Designing a nanobody against a ribosomal subunit interface protein

How does a protein grip a surface where exposed backbone, small hydrophobic groups and charges of both signs lie side by side? Each polar group it buries must give up water and needs a replacement partner. This is the problem posed by a site made of β-strands and a neighboring helix on a ribosomal subunit interface protein from the Bacteroidota/Chlorobiota group. All structures and outcomes here come from a structural model, so they are plausible predictions that no experiment has checked.

Target: MTTEVTFRHFDAKKHPTLHDMALESADKFTQYHSTILSTHVEFTNEPEEKVVEFRVNANGKVVVASDNTDDFKKSLAGAEDKMIRQLKKLKTKTNNHDHERFAPETDKPEF

Starting nanobody: DVQLVESGGGLVNPGGSLRLSCAASGRTSRIKVTGWFRQAPGKEREFVVAIFRDGSTDDAVSLEGRFTISRDNAKNTVYLQINSLRPEDTAVYYCASFGGPGVKIVNDPSDYDYWGQGTLVTVSS

In silico complex, binder last:
Amino acid sequence: MTTEVTFRHFDAKKHPTLHDMALESADKFTQYHSTILSTHVEFTNEPEEKVVEFRVNANGKVVVASDNTDDFKKSLAGAEDKMIRQLKKLKTKTNNHDHERFAPETDKPEF
Amino acid sequence: DVQLVESGGGLVNPGGSLRLSCAASGRTSRIKVTGWFRQAPGKEREFVVAIFRDGSTDDAVSLEGRFTISRDNAKNTVYLQINSLRPEDTAVYYCASFGGPGVKIVNDPSDYDYWGQGTLVTVSS
Repeated sequence: MTTEVTFRHFDAKKHPTLHDMALESADKFTQYHSTILSTHVEFTNEPEEKVVEFRVNANGKVVVASDNTDDFKKSLAGAEDKMIRQLKKLKTKTNNHDHERFAPETDKPEF
Repeated sequence: DVQLVESGGGLVNPGGSLRLSCAASGRTSRIKVTGWFRQAPGKEREFVVAIFRDGSTDDAVSLEGRFTISRDNAKNTVYLQINSLRPEDTAVYYCASFGGPGVKIVNDPSDYDYWGQGTLVTVSS
């Protein structure tokens, strides 16, 4: 597994804890899916919002989860929660038996 | 909002190459991901390749690297280079995009907000 952390529109040295927090989030993702090939974390400083985006390759399925608030730590926590929820959904589908159709409450329409 | 128009499809011989274009117009600054999908007759739409805002890409492993995506930001156009064409590559090719916050699965066509009309690629057998 590889993890990449990038910062847009600000100097990462002025926010030294964000890099380590991003690495901690990436490590957490491996607890919720058996095959994490890569994680990319991007912090973006915009005039009105602090954006955090995770891009995770879970065994060939690439998931993007993001959040934007007035604080990078809040945005990180929000994006992390969204990613963990999605990874849990992917793990459940992978481990589910073929006998039962996927539950109709999936977020995506079947047709 | 965003309009996507594919072009460049046509009839090609096996082993040949083709470049498809996806021109974007409208509120294109909101696009985070642009991807290519294809749909062969009688089959479901399948993921081919995507390009992210930072220029990195993700492609379907089953296509063995024969499909390369690139972008010209000045023209708001994304390209799909298809090499070593095979009869099984015959399909309607679609470009699609999404943006905004939340959770999206890049390989899942149902997560894409905007779609082009499609361009037909036929590889003679």

Numbering runs sequentially along each chain, without an antibody scheme. The binder's CDR3 loop lies along a target strand: Gly102, Lys104 and Val106 pair backbone to backbone with target Ser66, Val64 and Val62, respectively. In CDR2, Phe52 rests on target Arg55 and Val62, and Asp54 forms a salt bridge with Arg55. Lys32 in CDR1 forms another with target Glu53. Each mutant is made from, and compared with, the working design, meaning the best so far.

1. D54S, in CDR2, is computed to be unfavorable. Serine gives up the salt bridge to target Arg55 and instead hydrogen-bonds with target Glu42 and the backbone of Arg8. The binder's Lys32 bridge and Gly102 backbone pairing also go. The new neutral bonds apparently do not repay these losses.

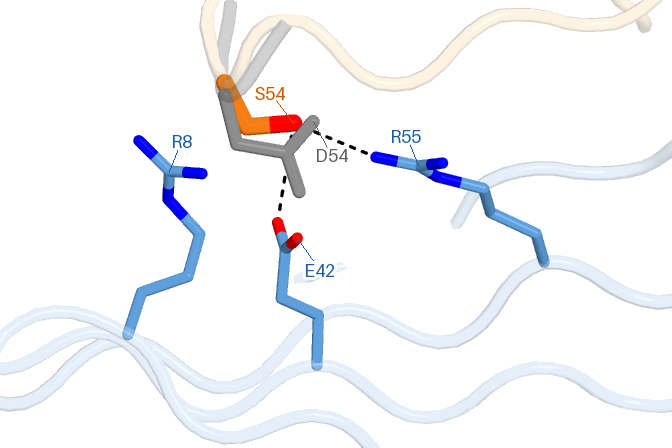
D54S near target Arg8, Glu42 and Arg55, with the old binder laid onto the new pose; the old side chain is gray, the new one orange and the target's residues blue. These views use one predicted model apiece and draw its polar contacts as dashes; the text goes by what most predictions agree on, which may be fewer bonds.

2. For V106I, in CDR3, the computed effect is unfavorable. Like valine, isoleucine pairs with the backbone of target Val62 and lies against that residue. Binder Phe52 gains contact with target Val64, while binder Asp58 loses Val62. The extra carbon may crowd a snug spot.

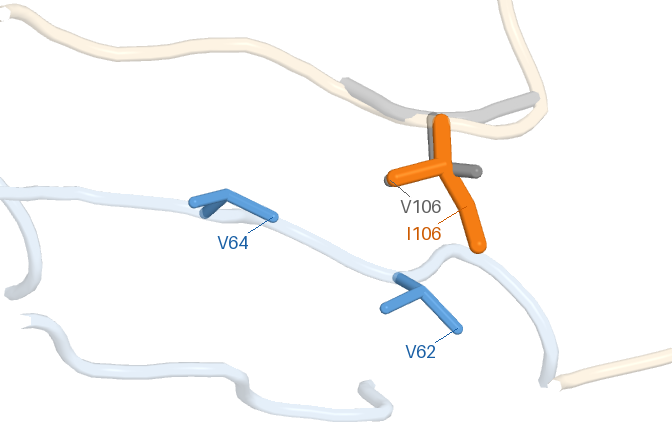
V106I beside target Val62 and Val64.

3. F52L is computed to be strongly unfavorable. The CDR2 phenylalanine spans target Arg55 and Val62, whereas leucine reaches only Arg55. Binder Asn107 also loses its hydrogen bond to the Val62 backbone. A broad, flat ring seems to cover this surface better than a branched chain.

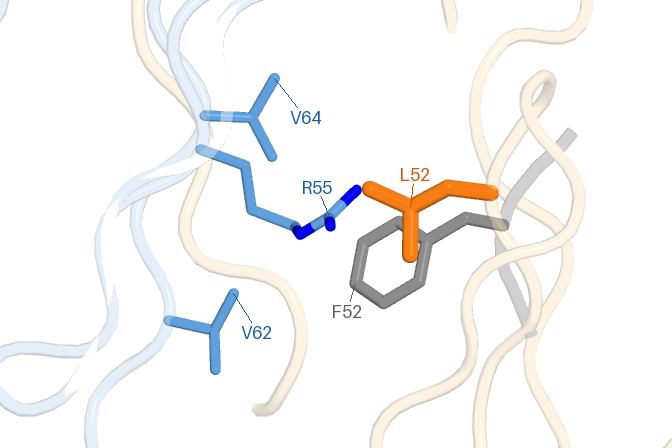
F52L with target Arg55, Val62 and Val64.

4. The CDR3 change I105P is computed to be highly unfavorable. Isoleucine contacts target Lys61 and Gln86, but with proline the model finds no reliable placement for the binder. Proline lacks an amide hydrogen and restricts the backbone, which could distort the stretch that pairs with the target.

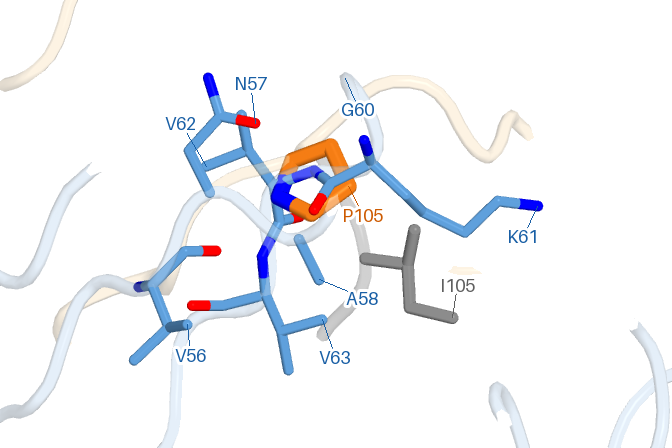
I105P laid onto the earlier design's pose, near the target segment from Val56 to Val63.

5. D111E, further along CDR3, is unfavorable in the computation. Neither acid makes lasting contact with the target, yet binder Lys32 and Asp54 lose their salt bridges and Asp58 leaves target Val62. The effect is presumably indirect, and the contacts do not reveal its cause.

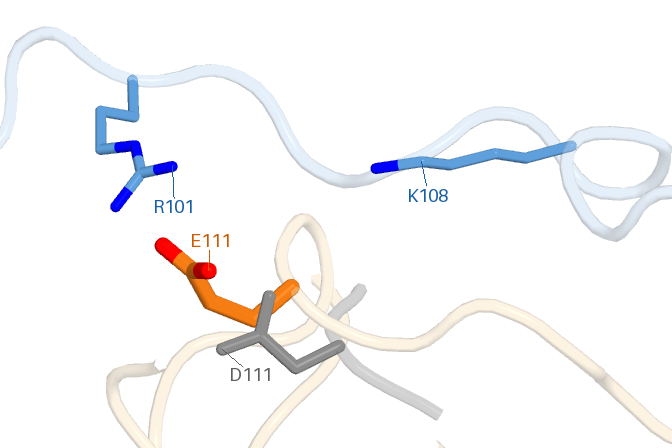
D111E with target Arg101 and Lys108.

6. With G102Y, the computed result is strongly unfavorable. Tyrosine keeps glycine's backbone hydrogen bonds to target Ser66 and adds packing there, but binder Lys32 loses target Glu53. A side chain at this point in CDR3 may disturb the fit nearby.

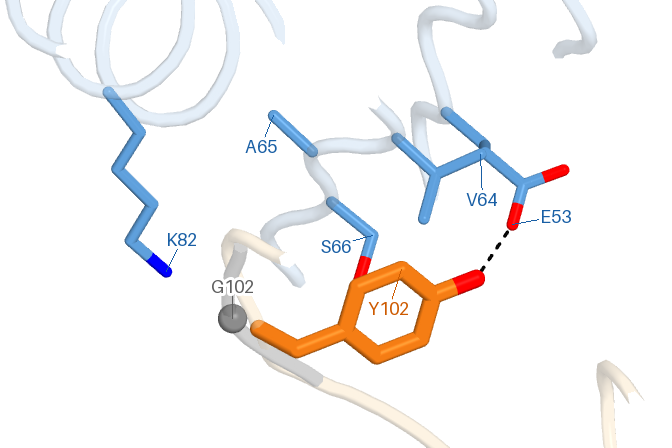
G102Y among target Glu53, Val64, Ala65, Ser66 and Lys82.

7. F52D is computed to be very unfavorable. Aspartate forms a salt bridge with target Arg55, as binder Asp58 now does, but it gives up the ring's contact with Val62 and sits near the like charge of target Glu53. The bridges from binder Lys32 and Asp54 disappear. Pairing with the arginine seems a poor substitute for nonpolar cover.

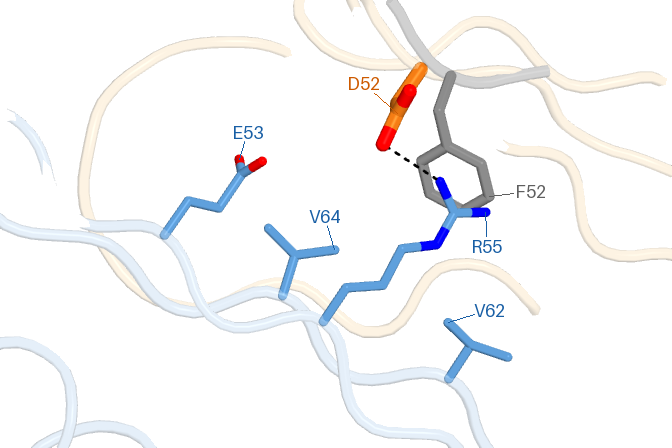
F52D with target Glu53, Arg55, Val62 and Val64.

8. D58S, in CDR2, is computed to be favorable. Aspartate lies against target Val62, while serine only grazes it. Holding a carboxylate against a hydrophobic group costs hydration, so a small neutral residue may relieve that penalty. D58S enters the working design.

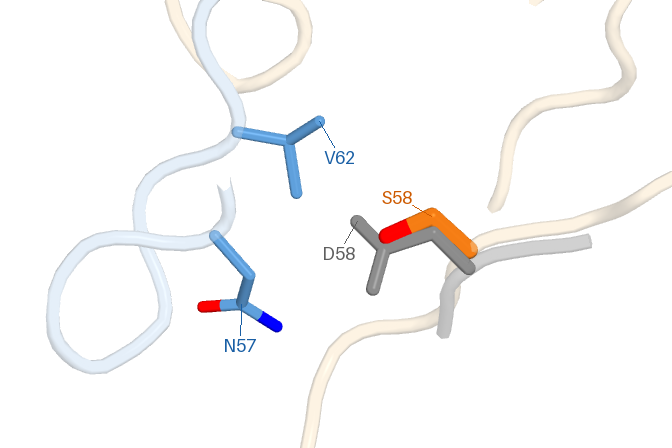
D58S near target Asn57 and Val62.

9. K104Y has a strongly unfavorable computed effect. Tyrosine preserves this CDR3 position's backbone bond to target Val64 and adds packing against it, but the binder shifts on the target. The ring may not fit the original arrangement.

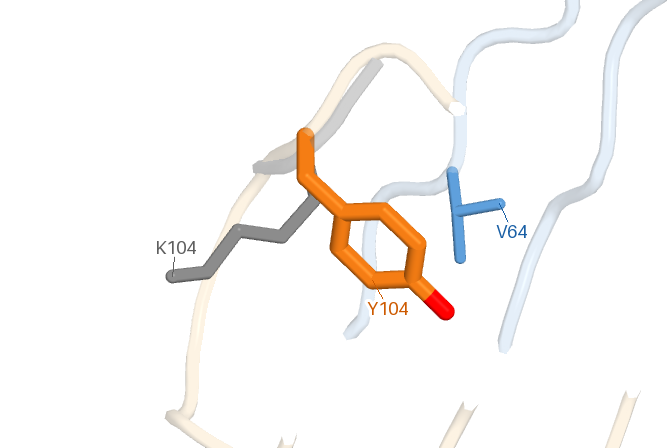
K104Y beside target Val64.

10. V106F is computed to be highly unfavorable. Valine supplies backbone pairing and close packing at target Val62; with phenylalanine, the binder cannot be positioned with any certainty. Together with the isoleucine mutant, this suggests there is little spare room.

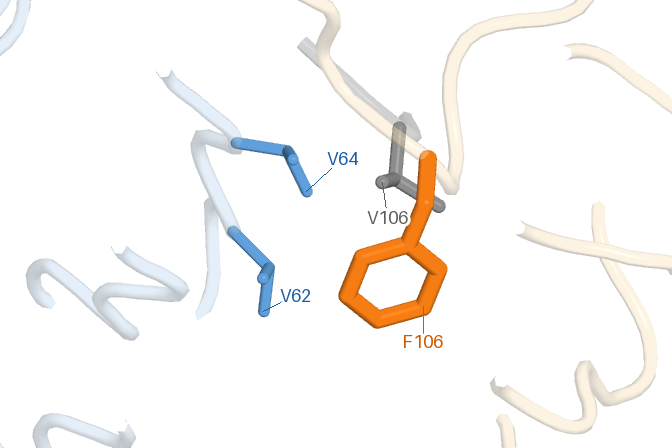
V106F with target Val62 and Val64.

11. For I105V, the computed outcome is favorable. Valine keeps isoleucine's contact with target Gln86. Binder Phe52 picks up contact with target Val62 and Gly102 a hydrogen bond to target Ser66, although binder Val103 leaves Ala65. A shorter side chain that still suits a strand may let the loop settle better. I105V is carried forward with D58S.

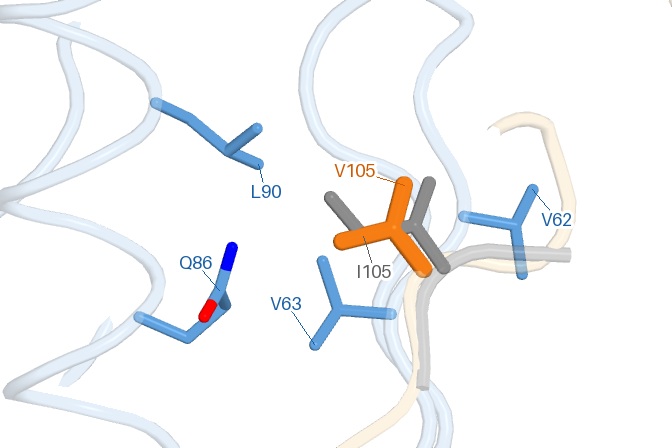
I105V among target Val62, Val63, Gln86 and Leu90.

12. K104Y, now on this updated design, is computed to be strongly unfavorable. Tyrosine again adds packing to the backbone bond at target Val64, and again the binder moves. Lys32 loses target Glu53, Phe52 loses Val62, and Gly102 loses its pairing with Ser66. One local gain appears to cost support across the interface.

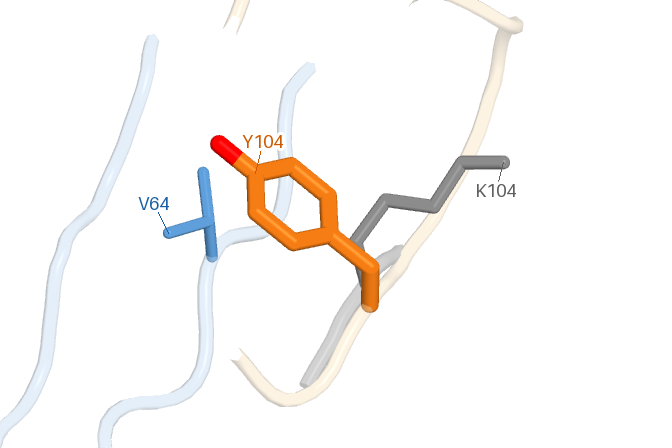
K104Y on the updated design, beside target Val64.

13. V106F on the same background gives a very unfavorable computed result. In place of valine's fit against target Val62, there is once more no dependable pose. Shortening the neighboring binder residue 105 evidently does not make room for the ring.

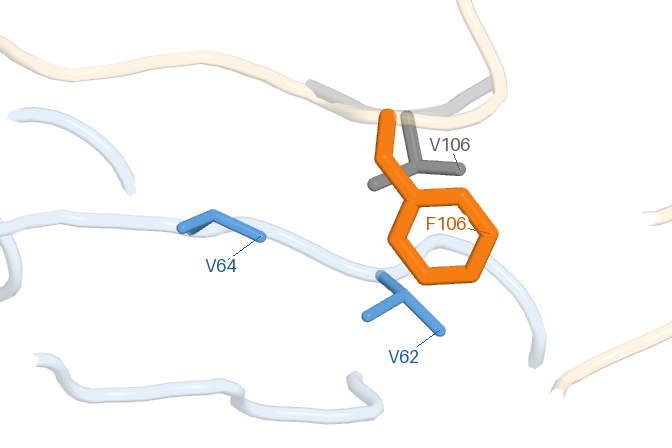
V106F on the updated design, with target Val62 and Val64.

14. G102Q is computed to be unfavorable. Glutamine loses glycine's hydrogen bonds to target Ser66 and merely brushes Val64. Binder Phe52 leaves target Val62 and, as with tyrosine here, the Lys32 salt bridge breaks. Both mutants suggest that glycine's small size or backbone freedom matters.

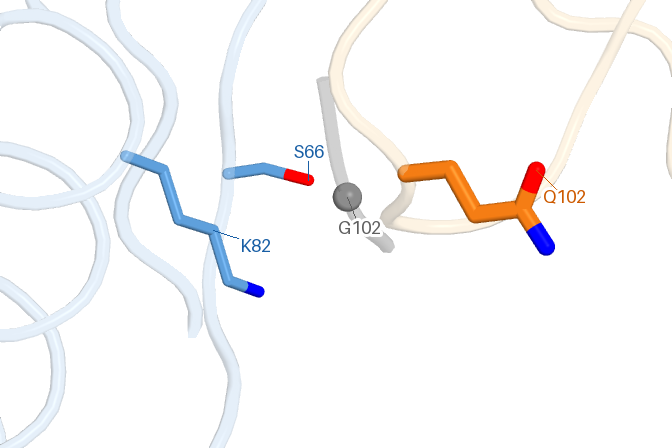
G102Q near target Ser66 and Lys82.

15. In CDR3, F98Y is computed to be strongly unfavorable. Either ring makes only glancing contact with target Val64. Binder Val103 and Val105 gain packing, but Lys32 loses its bridge, Phe52 loses target Val62, and Gly102 loses a bond to target Ser66. The contacts do not explain why one hydroxyl does so much.

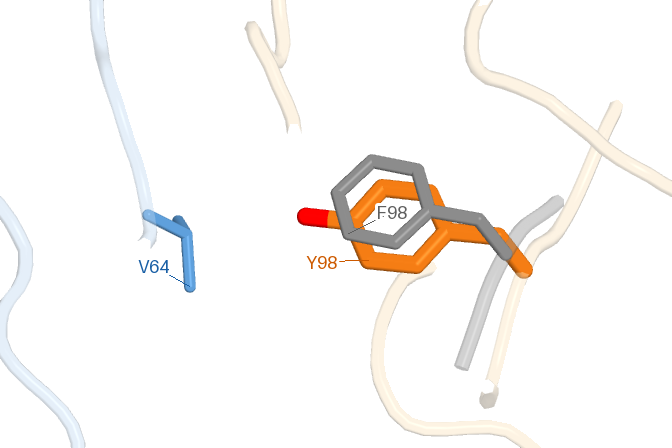
F98Y beside target Val64.

16. The computation makes F52E highly unfavorable. Glutamate loses the ring's contacts with target Arg55 and Val62 and approaches the negative Glu53. The binder shifts, and although its Ser58 gains a hydrogen bond to Arg55, the Lys32 and Asp54 bridges break. Like leucine and aspartate, glutamate fails to cover Val62, a plausible shared cause.

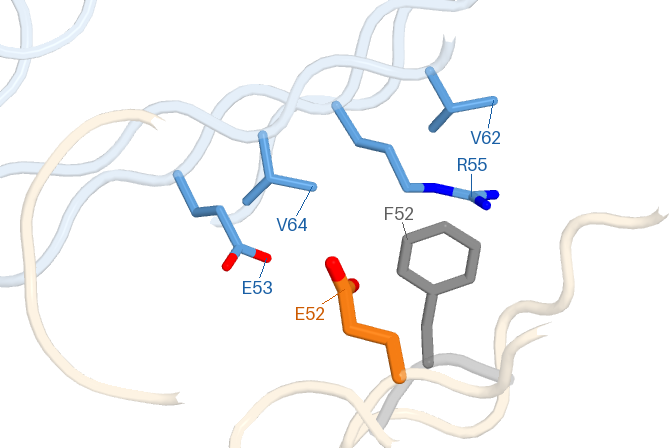
F52E with target Glu53, Arg55, Val62 and Val64.

17. N107Q, in CDR3, is computed to be favorable. Both amides hydrogen-bond to the backbone of target Gly60 and Val62 and rest against Lys61. Binder Phe98 now settles on target Val64, and Val103 regains Ala65. The longer side chain may keep its bonds while letting the loop sit more comfortably. The working design takes up N107Q.

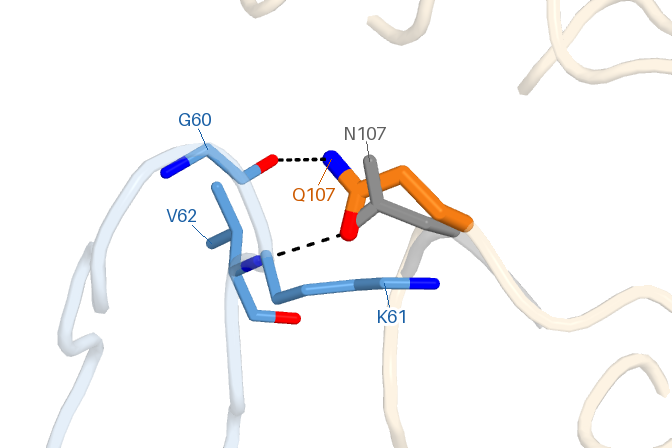
N107Q with target Gly60, Lys61 and Val62.

The best design overall is D58S+I105V+N107Q. It is computed to be far more favorable than the start, and its interface is predicted with confidence.

Final nanobody: DVQLVESGGGLVNPGGSLRLSCAASGRTSRIKVTGWFRQAPGKEREFVVAIFRDGSTSDAVSLEGRFTISRDNAKNTVYLQINSLRPEDTAVYYCASFGGPGVKVVQDPSDYDYWGQGTLVTVSS

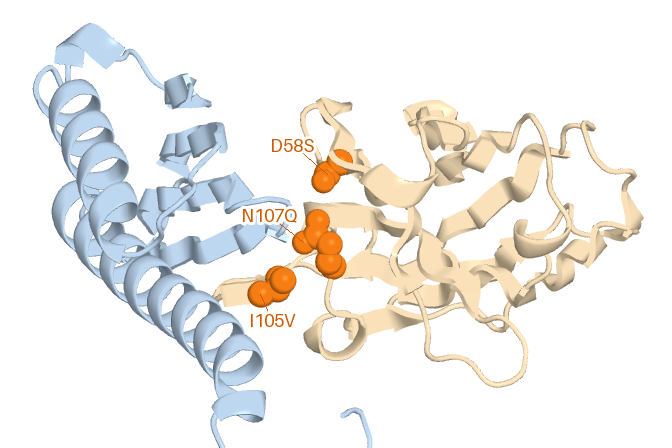
The final complex, with the target pale blue, the binder pale orange and the side chains that differ from the start as orange spheres.

For this target, the predictions favor a CDR3 that pairs with the exposed strand at Val62, Val64 and Ser66. On the binder, that means glycine at 102, lysine rather than tyrosine at 104, compact valines at 103, 105 and 106, and glutamine at 107 to reach the target backbone. Phenylalanine suits 52, over target Arg55 and Val62, and 98, beside target Val64. Around this core, the favored design keeps Lys32 opposite target Glu53, Asp54 and Ser56 opposite target Arg55, a small neutral residue at 58, and aspartate at 111.

The predictions argue against bulk at binder positions 102, 104 and 106, proline at 105, a hydroxyl on the ring at 98, and leucine or an acid at 52. They favor modest adjustments that preserve the backbone pairing and salt bridges over new contacts gained at their expense.